User: The target is the pyrroloquinoline quinone biosynthesis peptide chaperone PqqD from Alphaproteobacteria: MNLTPASIPRLARHVRFRFDTARNCHVLLAPERVVMPDPIAVAILEACDGTTDITTIADRLAARYQAPIEAVLADCLEMLDDLATKGMIAS

The starting nanobody is: EVQLLESGGGLVQAGDSLRLSCAASGRTSSIRSMGWFRQAPGKEREFVAAIYWITGTTYYADSVKGRFTISRDNAKNTVYLQMNSLKPEDTAIYYCAASGSWDRGYISDEDDYDYWGQGTQVTVSS

Folding the sequences together gives this model.
Amino acid sequence: MNLTPASIPRLARHVRFRFDTARNCHVLLAPERVVMPDPIAVAILEACDGTTDITTIADRLAARYQAPIEAVLADCLEMLDDLATKGMIAS
Amino acid sequence: EVQLLESGGGLVQAGDSLRLSCAASGRTSSIRSMGWFRQAPGKEREFVAAIYWITGTTYYADSVKGRFTISRDNAKNTVYLQMNSLKPEDTAIYYCAASGSWDRGYISDEDDYDYWGQGTQVTVSS
Repeated sequence: MNLTPASIPRLARHVRFRFDTARNCHVLLAPERVVMPDPIAVAILEACDGTTDITTIADRLAARYQAPIEAVLADCLEMLDDLATKGMIAS
Repeated sequence: EVQLLESGGGLVQAGDSLRLSCAASGRTSSIRSMGWFRQAPGKEREFVAAIYWITGTTYYADSVKGRFTISRDNAKNTVYLQMNSLKPEDTAIYYCAASGSWDRGYISDEDDYDYWGQGTQVTVSS
């Protein structure tokens, strides 16, 4: 695990995040990969702007969904670390 | 590891209501979504409903829309299936399922769920 709550994530340059009208869902596109993130993963990806740390992302989403910040932070770290390991997120 | 325990099944008459519960235990912090599937005798298991843990987003099979409602109680690590206007064709074993993976956006596919309960029987007589 390379990311911490202080990390500031952004999508790697070769990764596209978009709404796929044919599938009627969001997709994460990279060479040889198409991934379909779940609803909270979509919200996390929308917040990965290269200027906002993971703690702040989790705090905003916890407020938005009235969810415990610890749960949202754990979701952020698990997902973003997995993406970082796959070279799809940089910090 | 996550363990799922269903309860609330039984024998009812057509038109009745039942509420199923599924309590999660173990590493419940890893759960991202939970859902219900059902299997009638001699048939394949089919999707019924699902809910995402944090966002509360819900999905239903067409056959149950308007009659069934899925909900969650995060404090109790429990999901519920409120089944109204029950029909004989709703007779089945109902299974609770959970996924801990962020990239399983195809919630109606049983292969996308990591954890399963033992099932609870619902029988609707005419």

Where is the site?

Advisor: It spans target V35 to A41 and helical residues including Y65, D75, E78, M79, D82 and L83. All structures and outcomes here are computed, not measured. Numbering runs sequentially along each chain, without an antibody scheme, and substitutions are always in the binder.

User: What happens with R to Y at position 32, I to V at 54, R to H at 104 and Y to D at 106?

Advisor: Binder R32 forms salt bridges with target D38 and D75, and I54 rests against target I40, Y65, A67 and V72. Y106 contacts target M36, which R104 grazes. The mutant ranks worse. Y32 hydrogen-bonds to target E78, but the salt bridges vanish, V54 keeps only target I40 and Y65, and D106 disengages. Lost charge pairing and packing may both contribute.

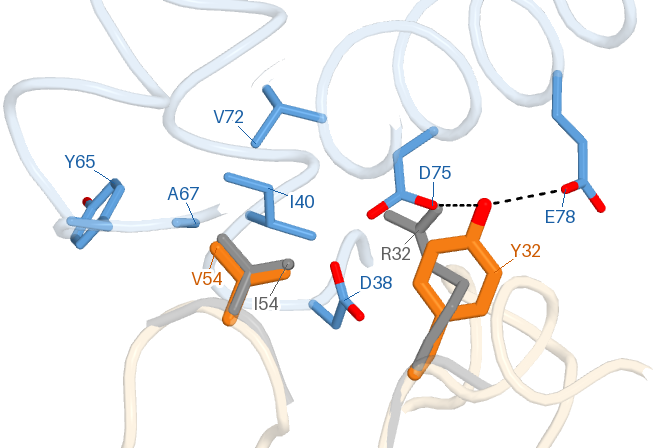
R to Y at position 32 and I to V at 54 near target I40 and D75, with old side chains gray, new ones orange and target residues blue. Throughout, dashed lines are the polar contacts of just the one model drawn; the description keeps to bonds found in a majority of the models.

User: And T to G at position 55 with Y to F at 106?

Advisor: T55 lies against target P39, I40 and Y65, and Y106 against target M36. The modelled interface deteriorates sharply. G55 only brushes target Y65, and F106 target R23 and C25, suggesting that useful packing is lost.

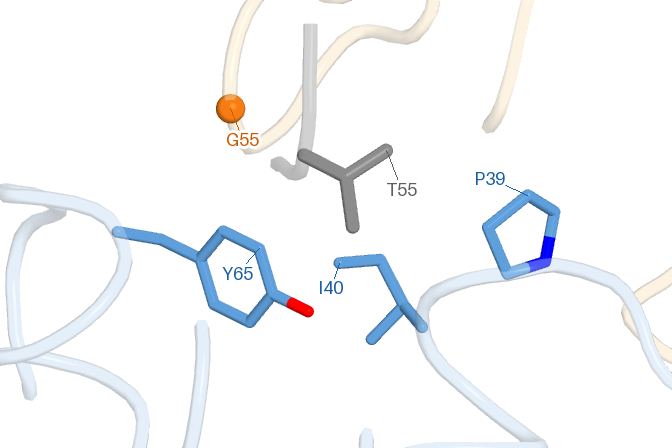
T to G at position 55, beside target P39, I40 and Y65.

User: What about S to G at position 29, Y to S at 52, G to A at 100 and D to I at 103?

Advisor: Y52 covers target D38 and P39, while S29, G100 and D103 skim target D75, E78 and V35 to P37, respectively. This ranks far worse. No reliable pose emerges, so the cause is unclear.

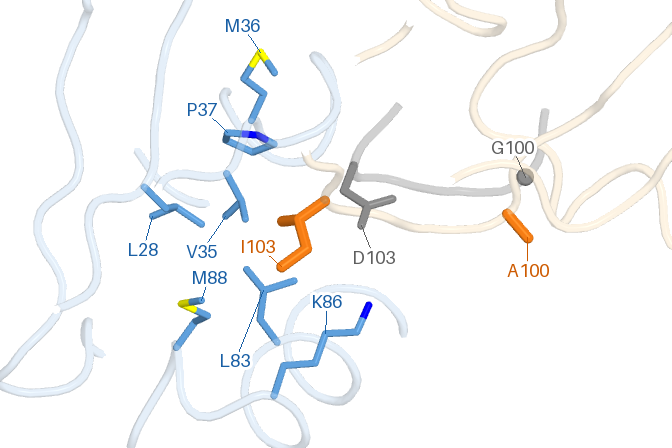
D to I at position 103 and G to A at 100, with target V35, M36 and L83.

User: Y to I at position 52, W to F at 102, D to Y at 103 and Y to F at 106?

Advisor: W102 nestles among target V35, P37, A41, M79 and L83, hydrogen-bonding to D82 and the D38 backbone. The others lie along target V35 to P39. Predicted binding is far weaker. The binder's placement becomes uncertain, and no single substitution can be blamed.

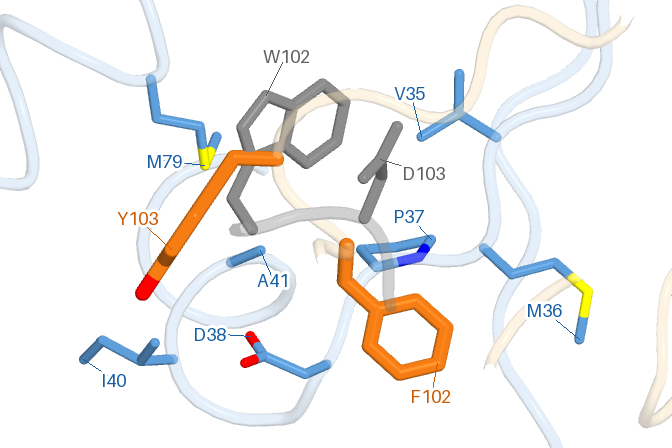
W to F at position 102 and D to Y at 103, with target V35, P37 and M79.

User: How does G to W at position 105 fare?

Advisor: G105 shares a backbone hydrogen bond with target M36. The mutant is inferior by the score. W105 leans on target V34 and M36, but that bond disappears and binder W102 loses target A41. Bulk probably disturbs the close backbone approach.

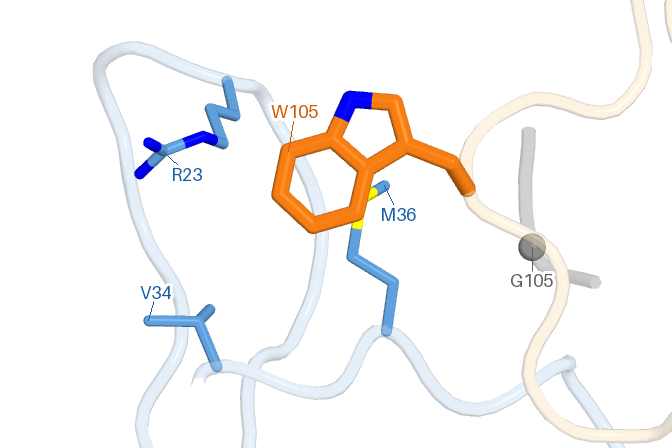
G to W at position 105 near target V34 and M36, with the old binder laid onto the new pose.

User: And Y to F at position 52?

Advisor: Y52 sits against target D38 and P39. This mutant ranks better and becomes the running best. F52 has the same partners, so contacts do not explain the gain. Perhaps the ring does the work, while the hydroxyl is costly to remove from water.

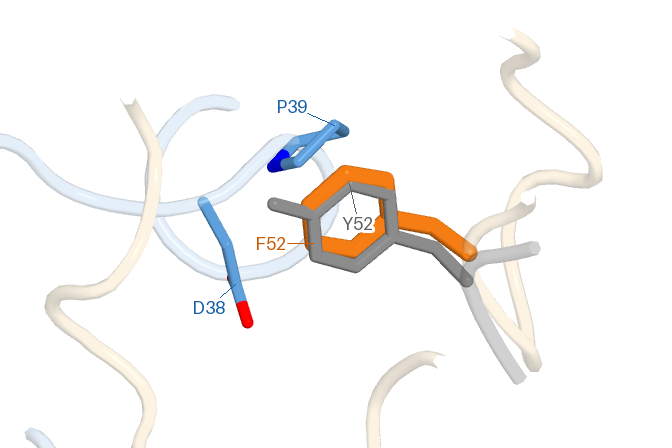
Y to F at position 52, beside target D38 and P39.

User: What does W to D at position 102 do?

Advisor: W102 occupies the hydrophobic patch around target V35, M79 and L83. The mutant is predicted to bind far more weakly, with no dependable pose. Aspartate likely leaves that patch uncovered and brings negative charge near target D82.

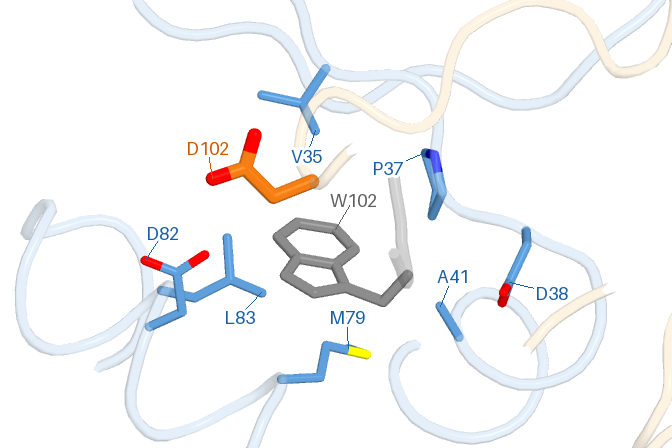
W to D at position 102, laid onto the earlier pose near target M79, D82 and L83.

User: D to H at position 103?

Advisor: D103 only grazes target V35, M36 and P37. The result ranks far worse. H103 contacts target V35, the backbone bond to target M36 shifts from binder G105 to R104, and binder Y106 loses its packing. Aspartate may help shape CDR3.

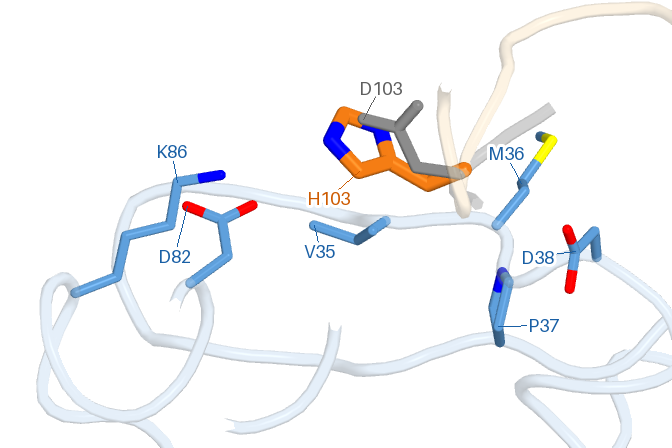
D to H at position 103, near target V35, M36 and P37.

User: What of R to K at position 32 with Y to F at 113?

Advisor: R32 pairs with target D38 and D75, while Y113 has no steady contact. The modelled interface improves, and both substitutions carry forward. K32 bridges target D75 and E78, and F113 stays clear. Binder D103 and R104 gain backbone bonds to target M36, while W102 trades its hydrogen bond with target D82 for packing. Lysine may suit the acidic helix, though its effect is not isolated.

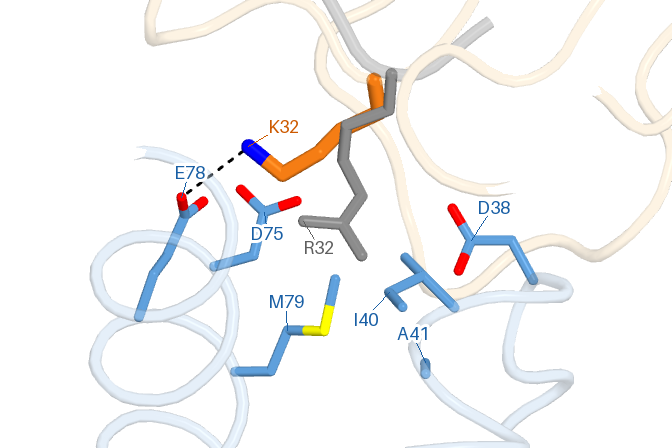
R to K at position 32, near target D38, D75 and E78.

User: D to S at position 111?

Advisor: D111 makes no lasting target contact. The ranking is essentially unchanged, and the running best stays. Serine makes none either, which probably explains the indifference.

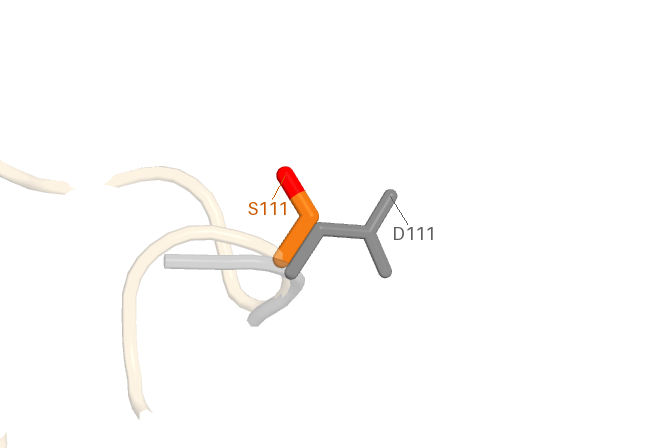
D to S at position 111, with no target residue close enough to draw.

User: And F to P at position 52?

Advisor: F52 covers target D38 and P39. Weaker binding is predicted. Proline keeps only target P39, and binder I54, T57 and D103 also lose contacts. It likely offers too little surface and may bend CDR2.

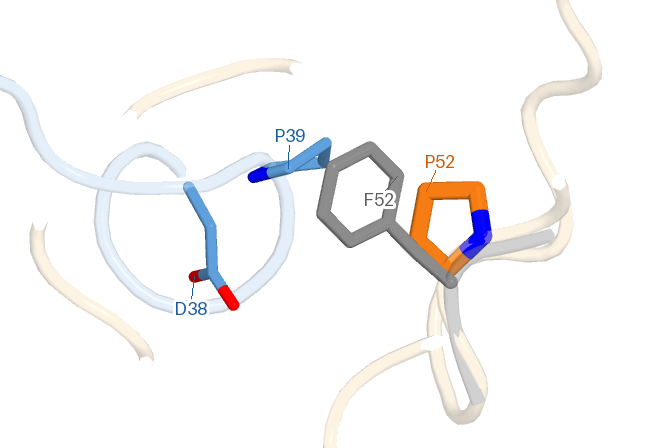
F to P at position 52, beside target D38 and P39.

User: How about S to R at position 101 with D to N at 103?

Advisor: S101 brushes target D38, and D103 bonds to the target M36 backbone while lying near the like-charged target D82. The pair is far inferior by the score and cannot be placed reliably. Any relief of repulsion seems outweighed, perhaps by a distorted CDR3.

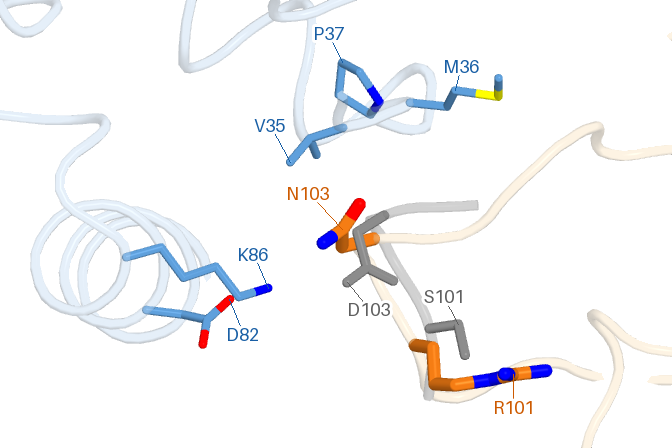
D to N at position 103 and S to R at 101, with target M36 and D82.

User: F to D at position 52?

Advisor: The F52 ring rests on target D38 and P39. This ranks far worse. D52 still touches target P39 but places a negative charge beside target D38, probably adding repulsion to the loss of the ring.

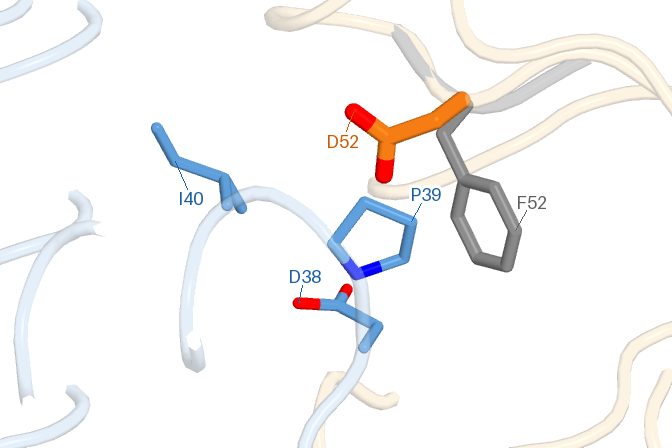
F to D at position 52, near target D38, P39 and I40.

User: What about W to L at position 53, T to D at 57, I to T at 107 and S to T at 108?

Advisor: Only T57 has a steady contact, with target P39. The mutant is predicted to bind more tightly and becomes the running best. D57 keeps that contact, the others gain none, and binder D103 loses its backbone bond. The contacts leave this gain unexplained.

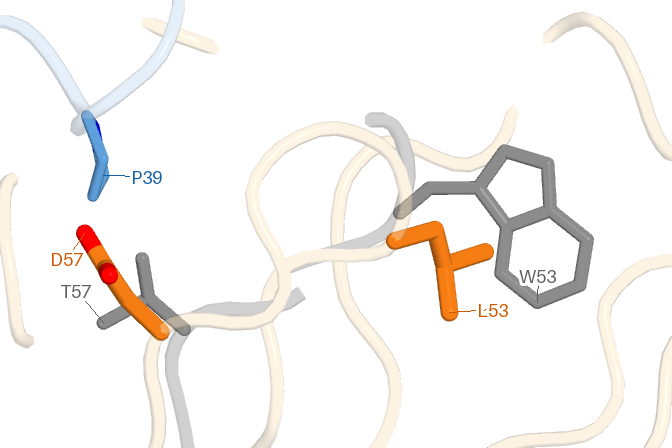
T to D at position 57 and W to L at 53, with target P39.

User: I to V at position 54, T to V at 55, G to T at 105 and Y to H at 106?

Advisor: I54 and T55 share target I40 and Y65, T55 and Y106 touch target P39, and G105 bonds to target M36. The modelled interface deteriorates greatly. Both valines keep their partners and D103 gains a salt bridge to target K86, but H106 disengages and T105 replaces backbone pairing with a different hydrogen bond. The CDR3 substitutions are plausible but unproven causes.

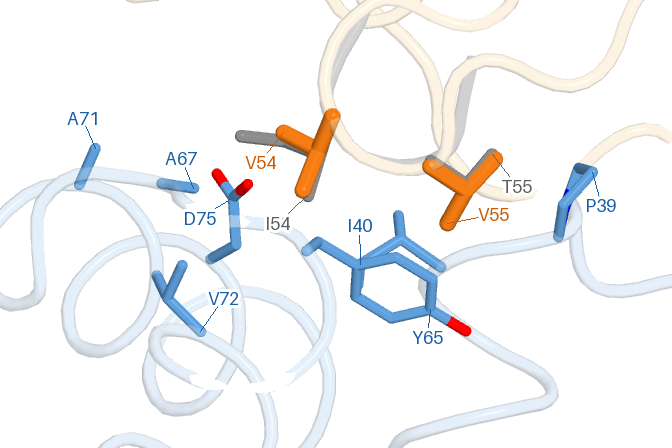
I to V at position 54 and T to V at 55, near target I40 and Y65.

User: K to Y at position 32, T to V at 55, W to Y at 102 and D to W at 103?

Advisor: K32 pairs with target D75 and E78, and T55 touches target P39, I40 and Y65. W102 covers target V35, M79, D82 and L83, and D103 skims target V35 and M36. The mutant ranks far worse, without a trustworthy pose. Lost charge pairing and an altered CDR3 could both matter.

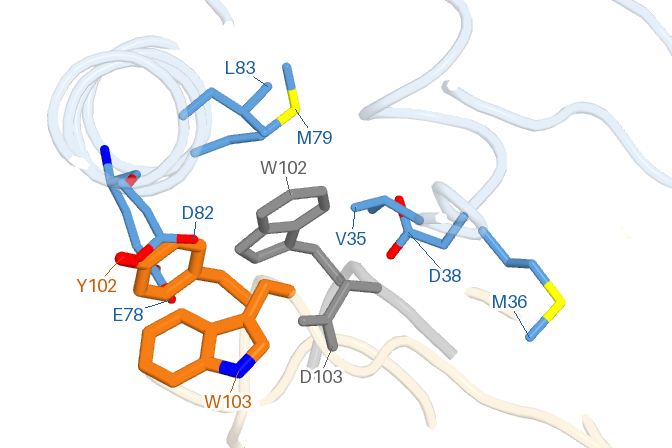
W to Y at position 102 and D to W at 103, laid onto the earlier pose near target V35 and M79.

User: K to N at position 32, F to I at 52, I to Y at 54 and G to K at 105?

Advisor: In order, the old residues engage target D75 and E78, D38 and P39, I40 and Y65, and M36. Predicted binding is much weaker. No convincing pose remains, possibly because all three binder loops change together.

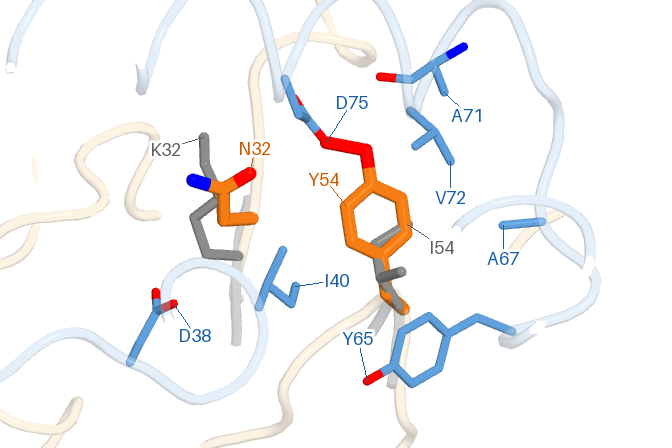
I to Y at position 54 and K to N at 32, with target I40, Y65 and D75.

User: And R to N at position 104?

Advisor: R104 shares a backbone bond with target M36. The mutant ranks about the same and is not kept. N104 merely grazes that residue, while binder W102 regains target P37, which may compensate.

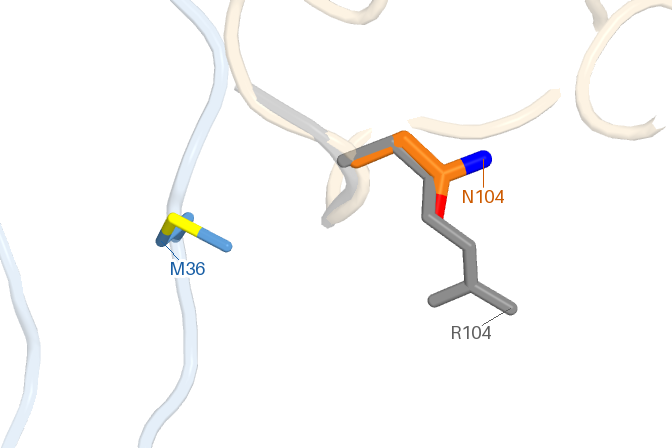
R to N at position 104, beside target M36.

User: Which design is best overall, and what does this target want?

Advisor: The best, ranking far better than the start, is: EVQLLESGGGLVQAGDSLRLSCAASGRTSSIKSMGWFRQAPGKEREFVAAIFLITGDTYYADSVKGRFTISRDNAKNTVYLQMNSLKPEDTAIYYCAASGSWDRGYTTDEDDFDYWGQGTQVTVSS

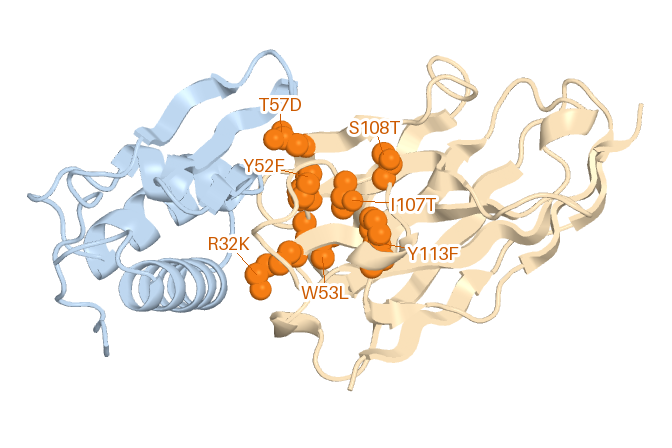
The final complex, with the target pale blue, the binder pale orange and side chains differing from the start as orange spheres.

It carries K32, F52, L53, D57, T107, T108 and F113, of which only F52 is shown to rank better by itself.

The predictions favor tryptophan at binder position 102 on the hydrophobic patch, phenylalanine at 52 over target D38 and P39, and probably a positive side chain at 32 facing target D75 and E78. They also favor keeping binder I54 and T55 against target I40 and Y65, aspartate at 103, and glycine at 105 for backbone pairing with target M36. They disfavor aspartate at 52 or 102, proline at 52, histidine at 103 and bulk at 105.